The target is a bacterial protein containing a nucleotidyltransferase domain. Its binding site combines helical surfaces with a short strand, where hydrophobic side chains lie among charged ones.

Target sequence: MKSSAELDMVAGLADFLRSDENVIFAILFGSTAKGLSRKGSDLDVAISFREPPEGLEILAYIRSLSERAGRDVHLTILNSASALLRHQVMKYGRPITIKDRREYIGFREKTITDYQEYKYISGMNVYD

The binder is a 112-residue nanobody with this starting sequence: EVQLVESGGGLVQAGGSLRLSCVASGIIDDLYNMAWYRQPPGNERDWVATIVDDFPSYADSVKGRFTVSRDNAKNTLYLQMNSLEPEDTATYYCWDYDRKIWGQGTLVTVSS

The predicted pose of the binder on its target:
């Protein structure tokens, strides 16, 4: 029931994102990725693009995602996301489409490196 | 036509281990985007784990105890379940996101 509705939503998004040649990989994160989502909650989707959308293209893309998901979507464009945000997406997210393994592995490796640098510069504990 | 068949369920004591299998039959290219779900008695079906290509992800409740893997040569998806708890008692289902099909389920019962 609740998991069935979430399943249909995730499957629909996976279909849409797999068919979009501009998508390299996509990750579901936030409360939905943790299995705690409720009816009407925003869906957090992080995407790495070949050519990231800009300006009004972003709003159009969010609308397309929201139509496929049947609920409001918050889009994170990984191409320009901060090290902290990429770390959160990597740590707590679950991939739903990976169309280029090498790019995805590179993203994970770079995120680890960038996050350690972020922690060092910010004075945060490196071991956290 | 593709069918998914789960196996490996059974009765096990708390702290024990089980390995579930999900075998895909029929004409298939790949088990690319697959998941395990479970349905505890009297409850809704809950997400357990997903694997996309070779990249797994897990629900917080099973992280560190369960491992999902795939053997493409055998068209089989696995779920290794360690340190089982009574709360893991459920019927476990595999799901294929690309083909939008379920298996029939395999029952896991974890006793105190």
């Amino acid at each position: 029931m609740k998991s069935s509705a979430e399943l249909d939503m995730v499957a629909g998004l996976a279909d849409f994102l797999r068919s979009d040649e501009n998508v390299i990989f996509a990750i579901l994160f936030g409360s939905t990725a943790k299995g705690l989502s409720r009816k009407g909650s925003d869906l957090d989707v992080a995407i790495s693009f070949r050519e990231p959308p800009e300006g009004l293209e972003i709003l159009a893309y969010i609308r397309s995602l929201s139509e496929r998901a049947g609920r409001d979507v918050h889009l994170t464009i990984l191409n320009s996301a901060s090290a902290l945000l990429r770390h959160q997406v990597m740590k707590y997210g679950r991939p739903i489409t990976i169309k280029d393994r090498r790019e995805y592995i590179g993203f994970r490796e770079k995120t680890i490196t960038d996050y350690q640098e972020y922690k060092y510069i910010s004075g945060m504990n490196v071991y956290d | 036509e593709v069918q998914l068949v789960e196996s490996g369920g059974g009765l096990v004591q708390a702290g024990g281990s089980l390995r579930l299998s999900c075998v895909a039959s029929g004409i298939i290219d790949d088990l690319y985007n697959m998941a395990w779900y479970r349905q505890p008695p009297g409850n809704e079906r809950d997400w357990v784990a997903t694997i996309v290509d070779d990249f797994p992800s897990y629900a917080d409740s099973v992280k560190g105890r369960f491992t999902v893997s795939r053997d493409n040569a055998k068209n089989t998806l696995y779920l290794q379940m360690n340190s089982l708890e009574p709360e893991d008692t459920a019927t476990y289902y595999c799901w294929d996101y690309d083909r939008k099909i379920w298996g029939q389920g395999t029952l896991v019962t974890v006793s105190s």

All structures and binding outcomes here are computed predictions, not measurements. Residues are numbered sequentially along each chain, not by an antibody scheme. Each variant replaces binder residues in the best design so far and is carried forward only if it improves on that design.

## Variant 1: D54Y and Y97S

Asp54 in CDR2 forms a salt bridge with target Arg101, while Tyr97 in CDR3 rests on target Leu7, Val10 and Ala11. Versus the starting design, the variant is predicted to be the weaker binder. It has no reliable pose. Serine may cover the hydrophobic patch poorly, but either replacement could be responsible.

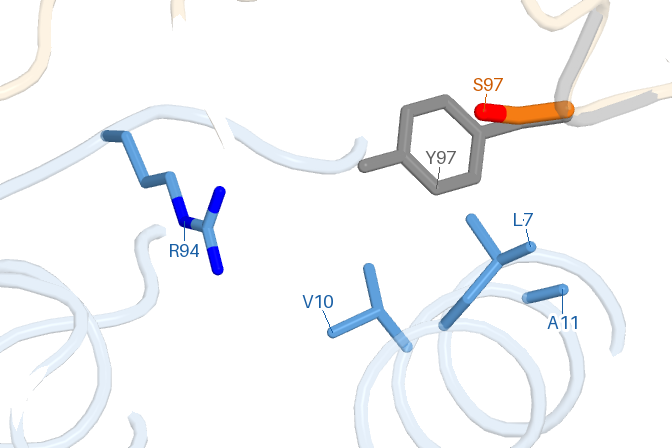
Y97S is overlaid on the earlier pose near target Leu7, Val10 and Ala11, with the old side chain gray, the new one orange and target residues blue. Each close-up shows one of several predicted models, with close polar atoms joined by dashes; the discussion ignores those that don't recur across predictions.

## Variant 2: T50Q and K100R

Thr50 in CDR2 only grazes target Arg94 and Pro95. Lys100 in CDR3 touches target Ala11 and pairs with target Asp15. The change is predicted to help, and both replacements are kept. Binder Gln50 now hydrogen-bonds to target Arg94, while Arg100 repeats the lysine's contacts. Glutamine's longer reach is a plausible cause, although it is not tested alone.

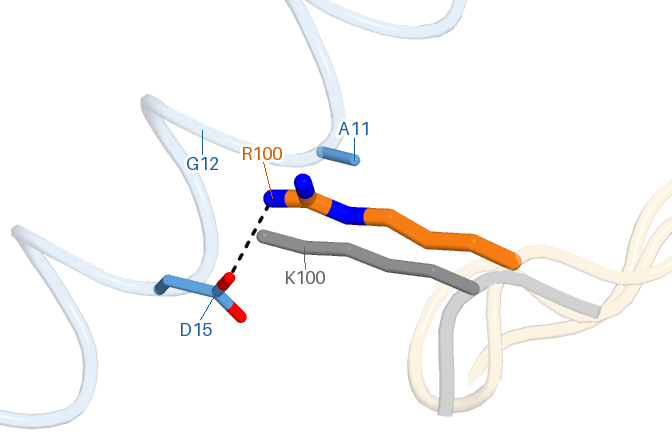
K100R is shown with target Ala11, Gly12 and Asp15.

## Variant 3: Q50R

Arginine replaces the glutamine that bonds to target Arg94. In the prediction, Q50R greatly impairs binding. No dependable pose emerges, perhaps because a long, positive side chain is crowded and repelled by the target's arginine.

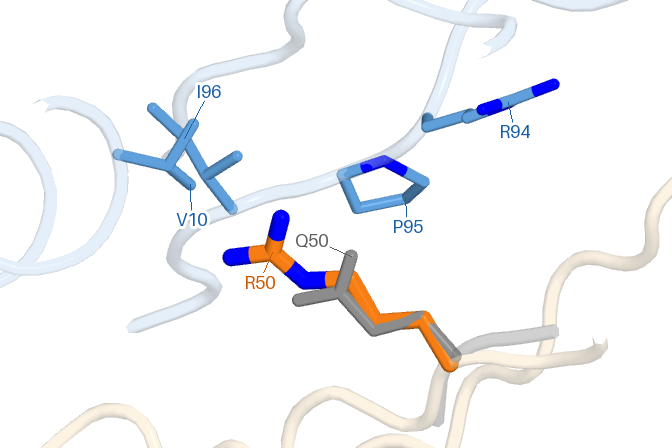
Q50R is shown with target Val10, Arg94, Pro95 and Ile96.

## Variant 4: Y32I and F55Y

Tyr32 in CDR1 hydrogen-bonds to the backbone of target Ile98, and Phe55 in CDR2 lies against target Ile98, Tyr104 and Ile105. With both replacements in place, predicted binding is far weaker than for the best design so far. The pose is uncertain. Isoleucine cannot make a side-chain hydrogen bond, and a hydroxyl at position 55 may be costly to bury.

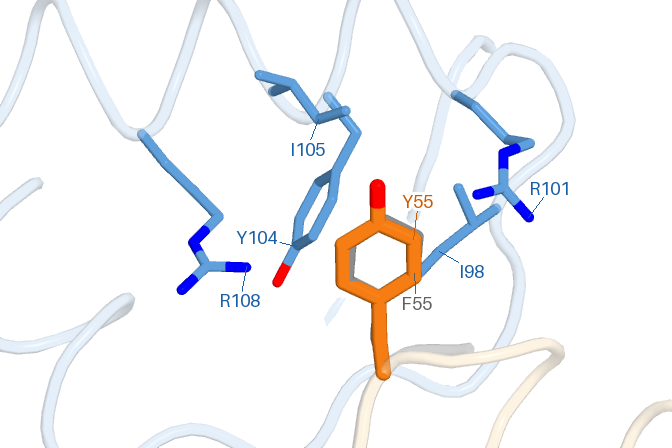
F55Y is overlaid on the earlier pose near target Ile98, Tyr104 and Ile105.

## Variant 5: Q50D and F55Y

Gln50 bonds to target Arg94, and Phe55 occupies the hydrophobic patch around target Ile98. This variant shows sharply reduced predicted binding and cannot be placed with confidence. Aspartate might complement arginine's charge yet be too short here, or the tyrosine shared with variant 4 may be at fault.

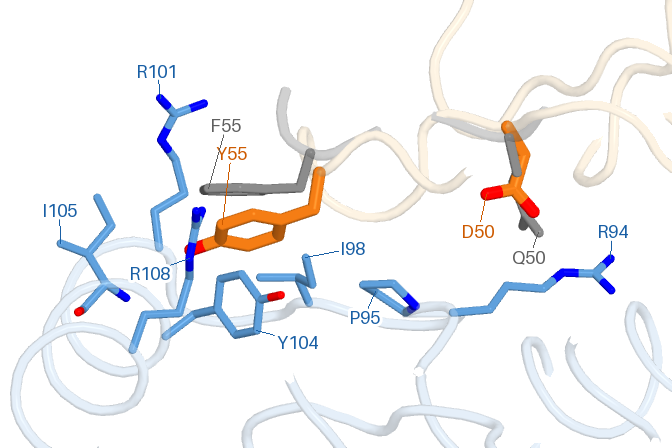
F55Y and Q50D are overlaid on the earlier pose near target Arg94, Ile98 and Tyr104.

## Variant 6: S57D and D98K

Ser57 in CDR2 touches target Arg94. Asp98 in CDR3 forms a salt bridge with target Arg18, though it also lies near the like-charged target Asp15. Versus the best design so far, the variant is expected to be much the weaker binder. Its pose is unresolved. Lysine may turn attraction to target Arg18 into repulsion, but S57D could also account for the loss.

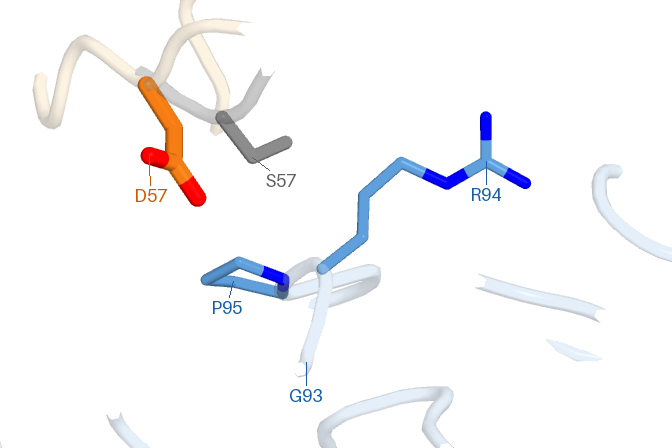
S57D is shown with target Gly93, Arg94 and Pro95.

## Variant 7: N33Y

Asn33 in CDR1 scarcely reaches target Ala14 and Ile96. The N33Y change is predicted to help greatly and is kept. The tyrosine lies against both residues, and binder Gln50 gains a hydrogen bond to the backbone of target Pro95, although binder Glu44 leaves target Lys2. The larger side chain probably fills a gap between the target's helix and strand.

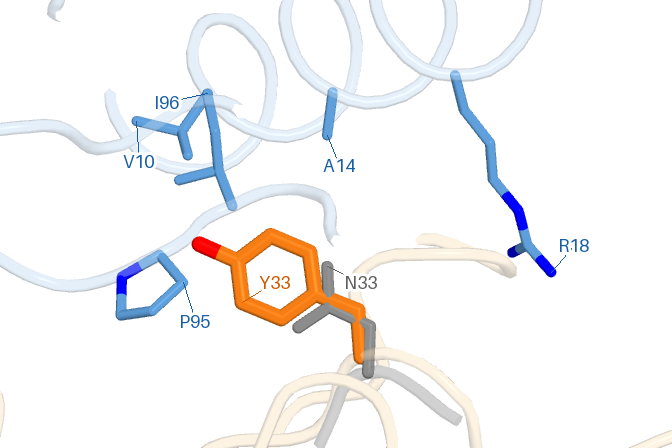
N33Y is shown with target Ala14, Arg18 and Ile96.

## Variant 8: Y32D and Y33L

Tyr32 touches target Arg18 and bonds to the backbone of target Ile98, while Tyr33 spans target Ala14 and Ile96. The pair appears to impair modelled binding severely, leaving no trustworthy pose. The shorter side chains probably lack the tyrosines' reach, though their effects cannot be separated.

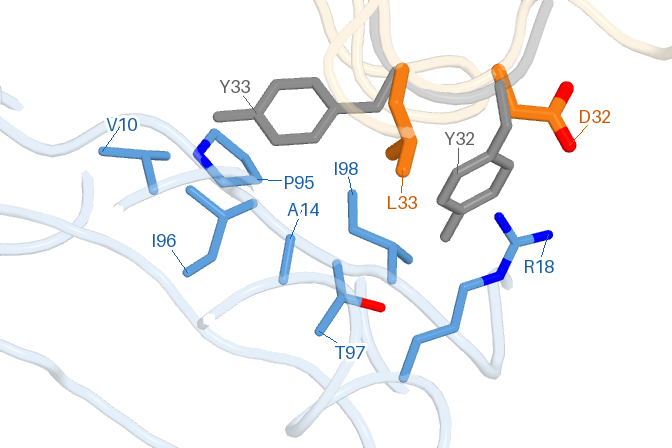
Y33L and Y32D are overlaid on the earlier pose near target Ala14, Arg18, Ile96 and Ile98.

## Variant 9: V52I and R100K

Val52 in CDR2 lies along the target strand from Pro95 to Ile98. Arg100 touches target Ala11 and pairs with target Asp15. With these replacements, predicted binding is stronger than for the best design so far, and both are kept.

Binder Ile52 meets the same strand residues, perhaps more snugly. The restored Lys100 keeps the salt bridge but leaves target Ala11 and approaches the positive target Arg18. Elsewhere, binder Tyr37 gains a hydrogen bond to target Glu6, while binder Tyr32, Tyr33 and Phe55 lose some packing. These mixed shifts identify no single cause.

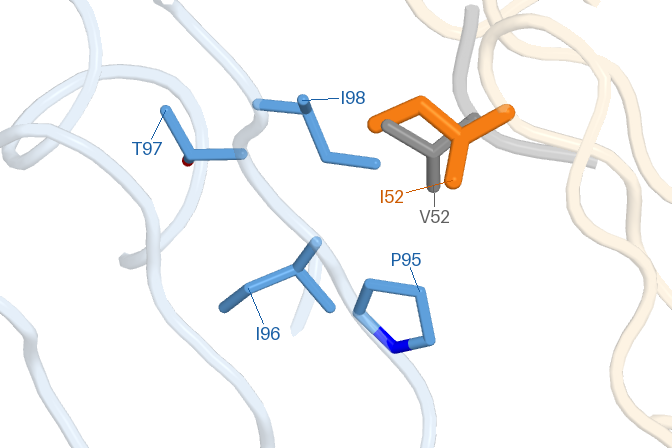
V52I is shown with target Pro95, Ile96, Thr97 and Ile98.

## Variant 10: Y32I and D53N

Tyr32 bonds to the backbone of target Ile98, and Asp53 in CDR2 forms a salt bridge with target Arg101. The variant shows greatly reduced computed binding. Binder Ile32 makes no lasting contact. Binder Asn53 loses the salt bridge but bonds to the backbone of target Ile98, and binder Tyr33 shifts from target Ile96 to Thr97 and Arg18. The new bonds seemingly cannot offset those lost.

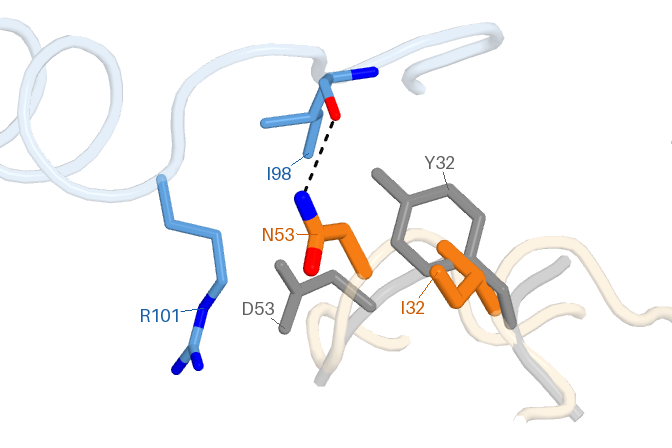
D53N and Y32I are shown with target Ile98 and Arg101.

## Variant 11: Q50V and I52S

Gln50 hydrogen-bonds to target Arg94 and the backbone of target Pro95, while Ile52 covers the adjoining strand. Versus the best design so far, this is predicted to be a far weaker binder. No clear pose is found. Valine cannot form glutamine's bonds and serine offers little hydrophobic surface, so both may contribute.

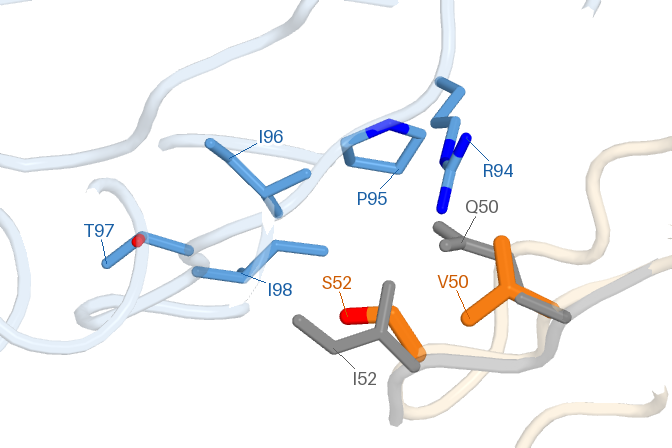
I52S and Q50V are overlaid on the earlier pose beside target Arg94 through Ile98.

## Variant 12: D53Q and D54G

Both binder aspartates form salt bridges with target Arg101. The change is predicted to help, and both replacements are kept. Binder Gln53 rests on target Ile98 and bonds to its backbone, while the glutamine's own backbone bonds to target Arg101. Binder Gly54 has no persistent contact, but binder Tyr32 and Phe55 gain packing. Exposed salt bridges often contribute little because water competes for the charges, so a closer fit may outweigh them here.

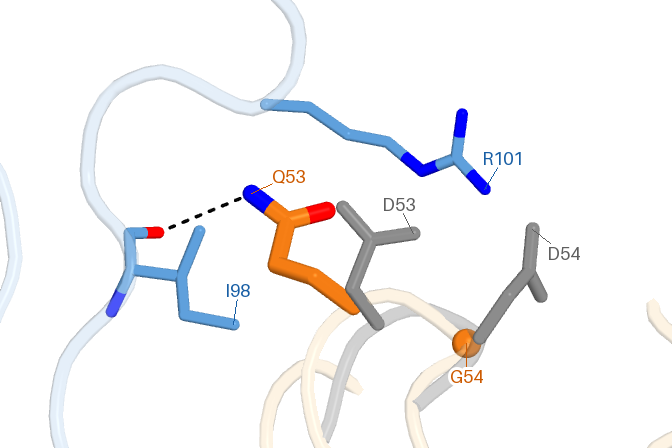
D53Q and D54G are shown with target Ile98 and Arg101.

## Variant 13: Y33E and F55Y

Tyr33 rests on target Ile96, and Phe55 now contacts target Ile98, Arg101, Tyr104, Ile105 and Arg108. The pair is predicted to impair binding severely, and the pose is unreliable. Both replacements bring polar groups to hydrophobic contacts, which may explain the loss.

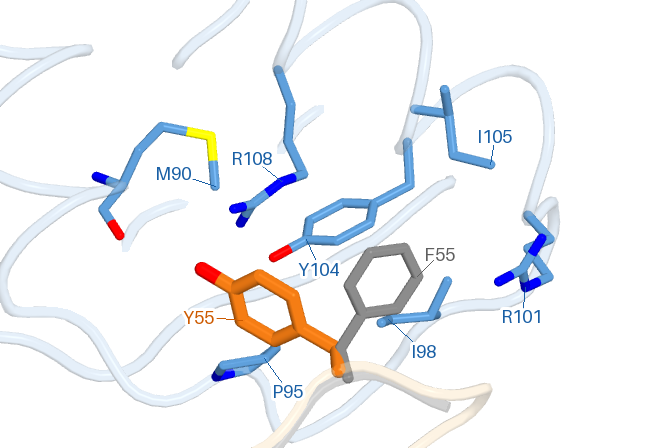
F55Y is overlaid on the earlier pose near target Ile98, Arg101, Tyr104 and Ile105.

## Variant 14: S57D

Ser57, which touches target Arg94, is now replaced alone. With S57D in place, computed binding is far weaker than for the best design so far. The aspartate still touches target Arg94 but forms no salt bridge, and binder Gln50 loses its bond to that arginine. Binder Tyr37 also loses its bond to target Glu6. The added charge may disturb an existing network without supplying a substitute.

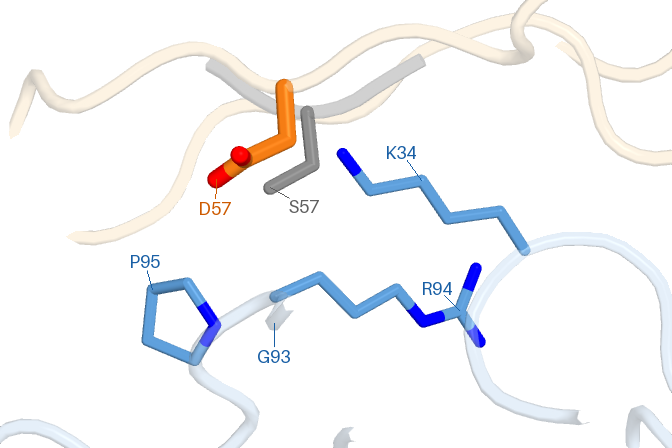
S57D is shown with target Lys34, Gly93, Arg94 and Pro95.

## Variant 15: Y32M

Tyr32 lies against target Arg18 and Ile98 and bonds to the latter's backbone. The Y32M variant shows much reduced predicted binding. Methionine finds no stable contact, binder Tyr33 slides from target Ile96 toward Thr97 and Ile98, and binder Ile52 leaves target Pro95. This single replacement suggests that the ring and hydroxyl at position 32 help align the binder along the strand.

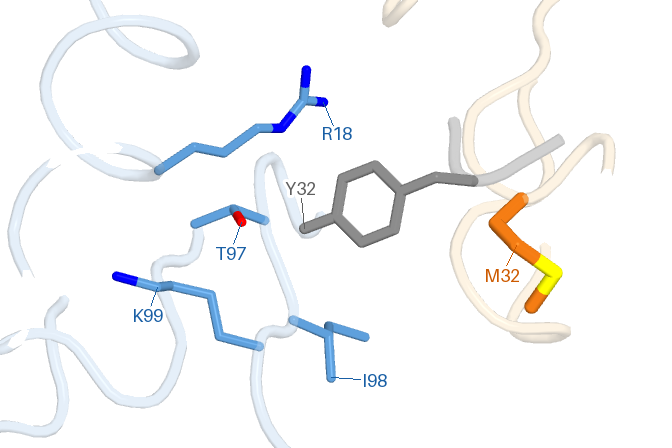
Y32M is shown with target Arg18, Thr97 and Ile98.

## Variant 16: Y32E and Q50R

Binder Tyr32 and Gln50 bond to opposite ends of the target strand, the first at Ile98 and the second at Arg94 and Pro95. Versus the best design so far, the variant is expected to bind far more weakly. It has no convincing pose, but the result agrees with the losses from replacing either residue alone.

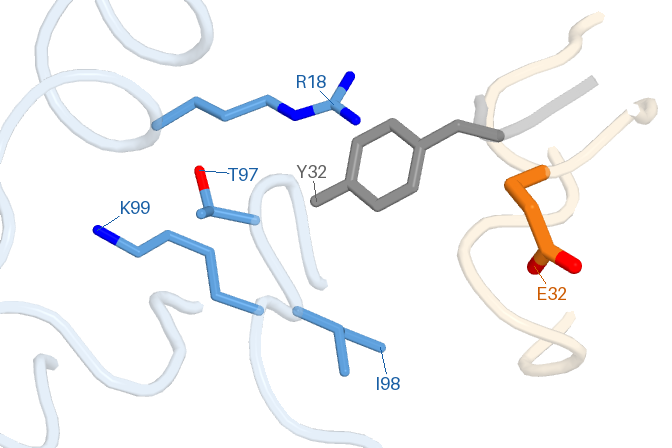
Y32E is overlaid on the earlier pose near target Arg18, Ile98 and Lys99.

## Variant 17: I52Q and Y97L

Ile52 covers the target strand, while Tyr97 touches target Val10 and Ala11 and hydrogen-bonds to target Arg94. The change is predicted to hurt badly, and the pose is left in doubt. Glutamine may be too polar for its position, and leucine cannot supply tyrosine's hydrogen bond.

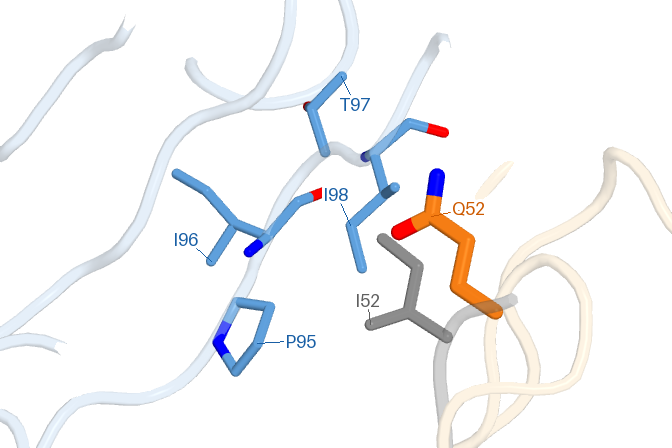
I52Q is shown with target Pro95 through Ile98.

## Variant 18: Y33F and Q53N

Tyr33 touches target Ile96, and Gln53 bonds to target Ile98 and Arg101. These replacements appear to impair modelled binding greatly. No secure pose is available, and the earlier contacts do not explain why removing just a hydroxyl and a methylene group costs so much.

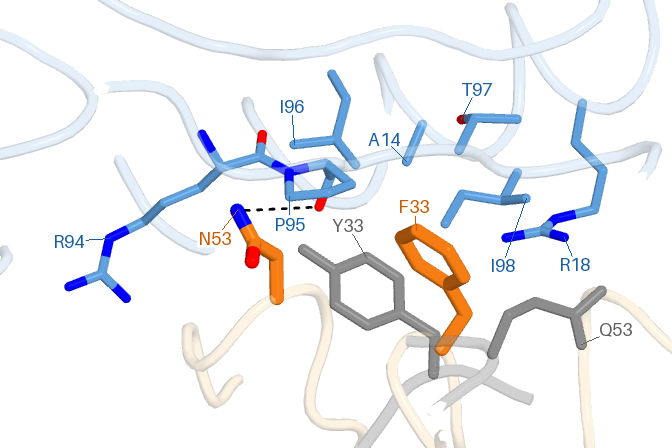
Y33F and Q53N are shown with target Ala14, Arg18, Ile96 and Ile98.

## The resulting design

Variant 12 is the best overall, with a confidently modelled interface and far better predicted binding than the start. It carries N33Y, T50Q, V52I, D53Q and D54G, and position 100 has returned to lysine.

Final sequence: EVQLVESGGGLVQAGGSLRLSCVASGIIDDLYYMAWYRQPPGNERDWVAQIIQGFPSYADSVKGRFTVSRDNAKNTLYLQMNSLEPEDTATYYCWDYDRKIWGQGTLVTVSS

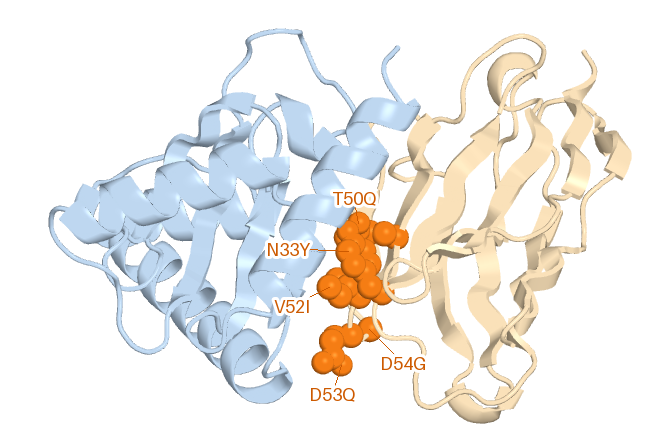
The final complex shows the target in pale blue and the binder in pale orange, with side chains that differ from the start as orange spheres.

## What this target wants

The predictions favor a binder that follows the target strand from Arg94 to Ile98, combining close packing with hydrogen bonds to its backbone. Single replacements give the clearest support for binder Tyr32 and Tyr33, a neutral hydrogen-bonding Gln50 and a small, uncharged Ser57. Paired replacements also favor a hydrophobic Ile52, Gln53 together with Gly54, and retention of the aromatic Phe55 and Tyr97. Around this core, binder Tyr37, Trp95 and Trp102 cover target Leu7, while binder Asp98 and Lys100 pair with target Arg18 and Asp15, respectively.

The predictions argue against removing binder Tyr32, or placing arginine at position 50 or aspartate at 57. Tyrosine at 55 is also suspect, although it is never tested alone. Despite the site's several arginines, well-fitted neutral side chains in CDR2 appear to serve better than acidic ones.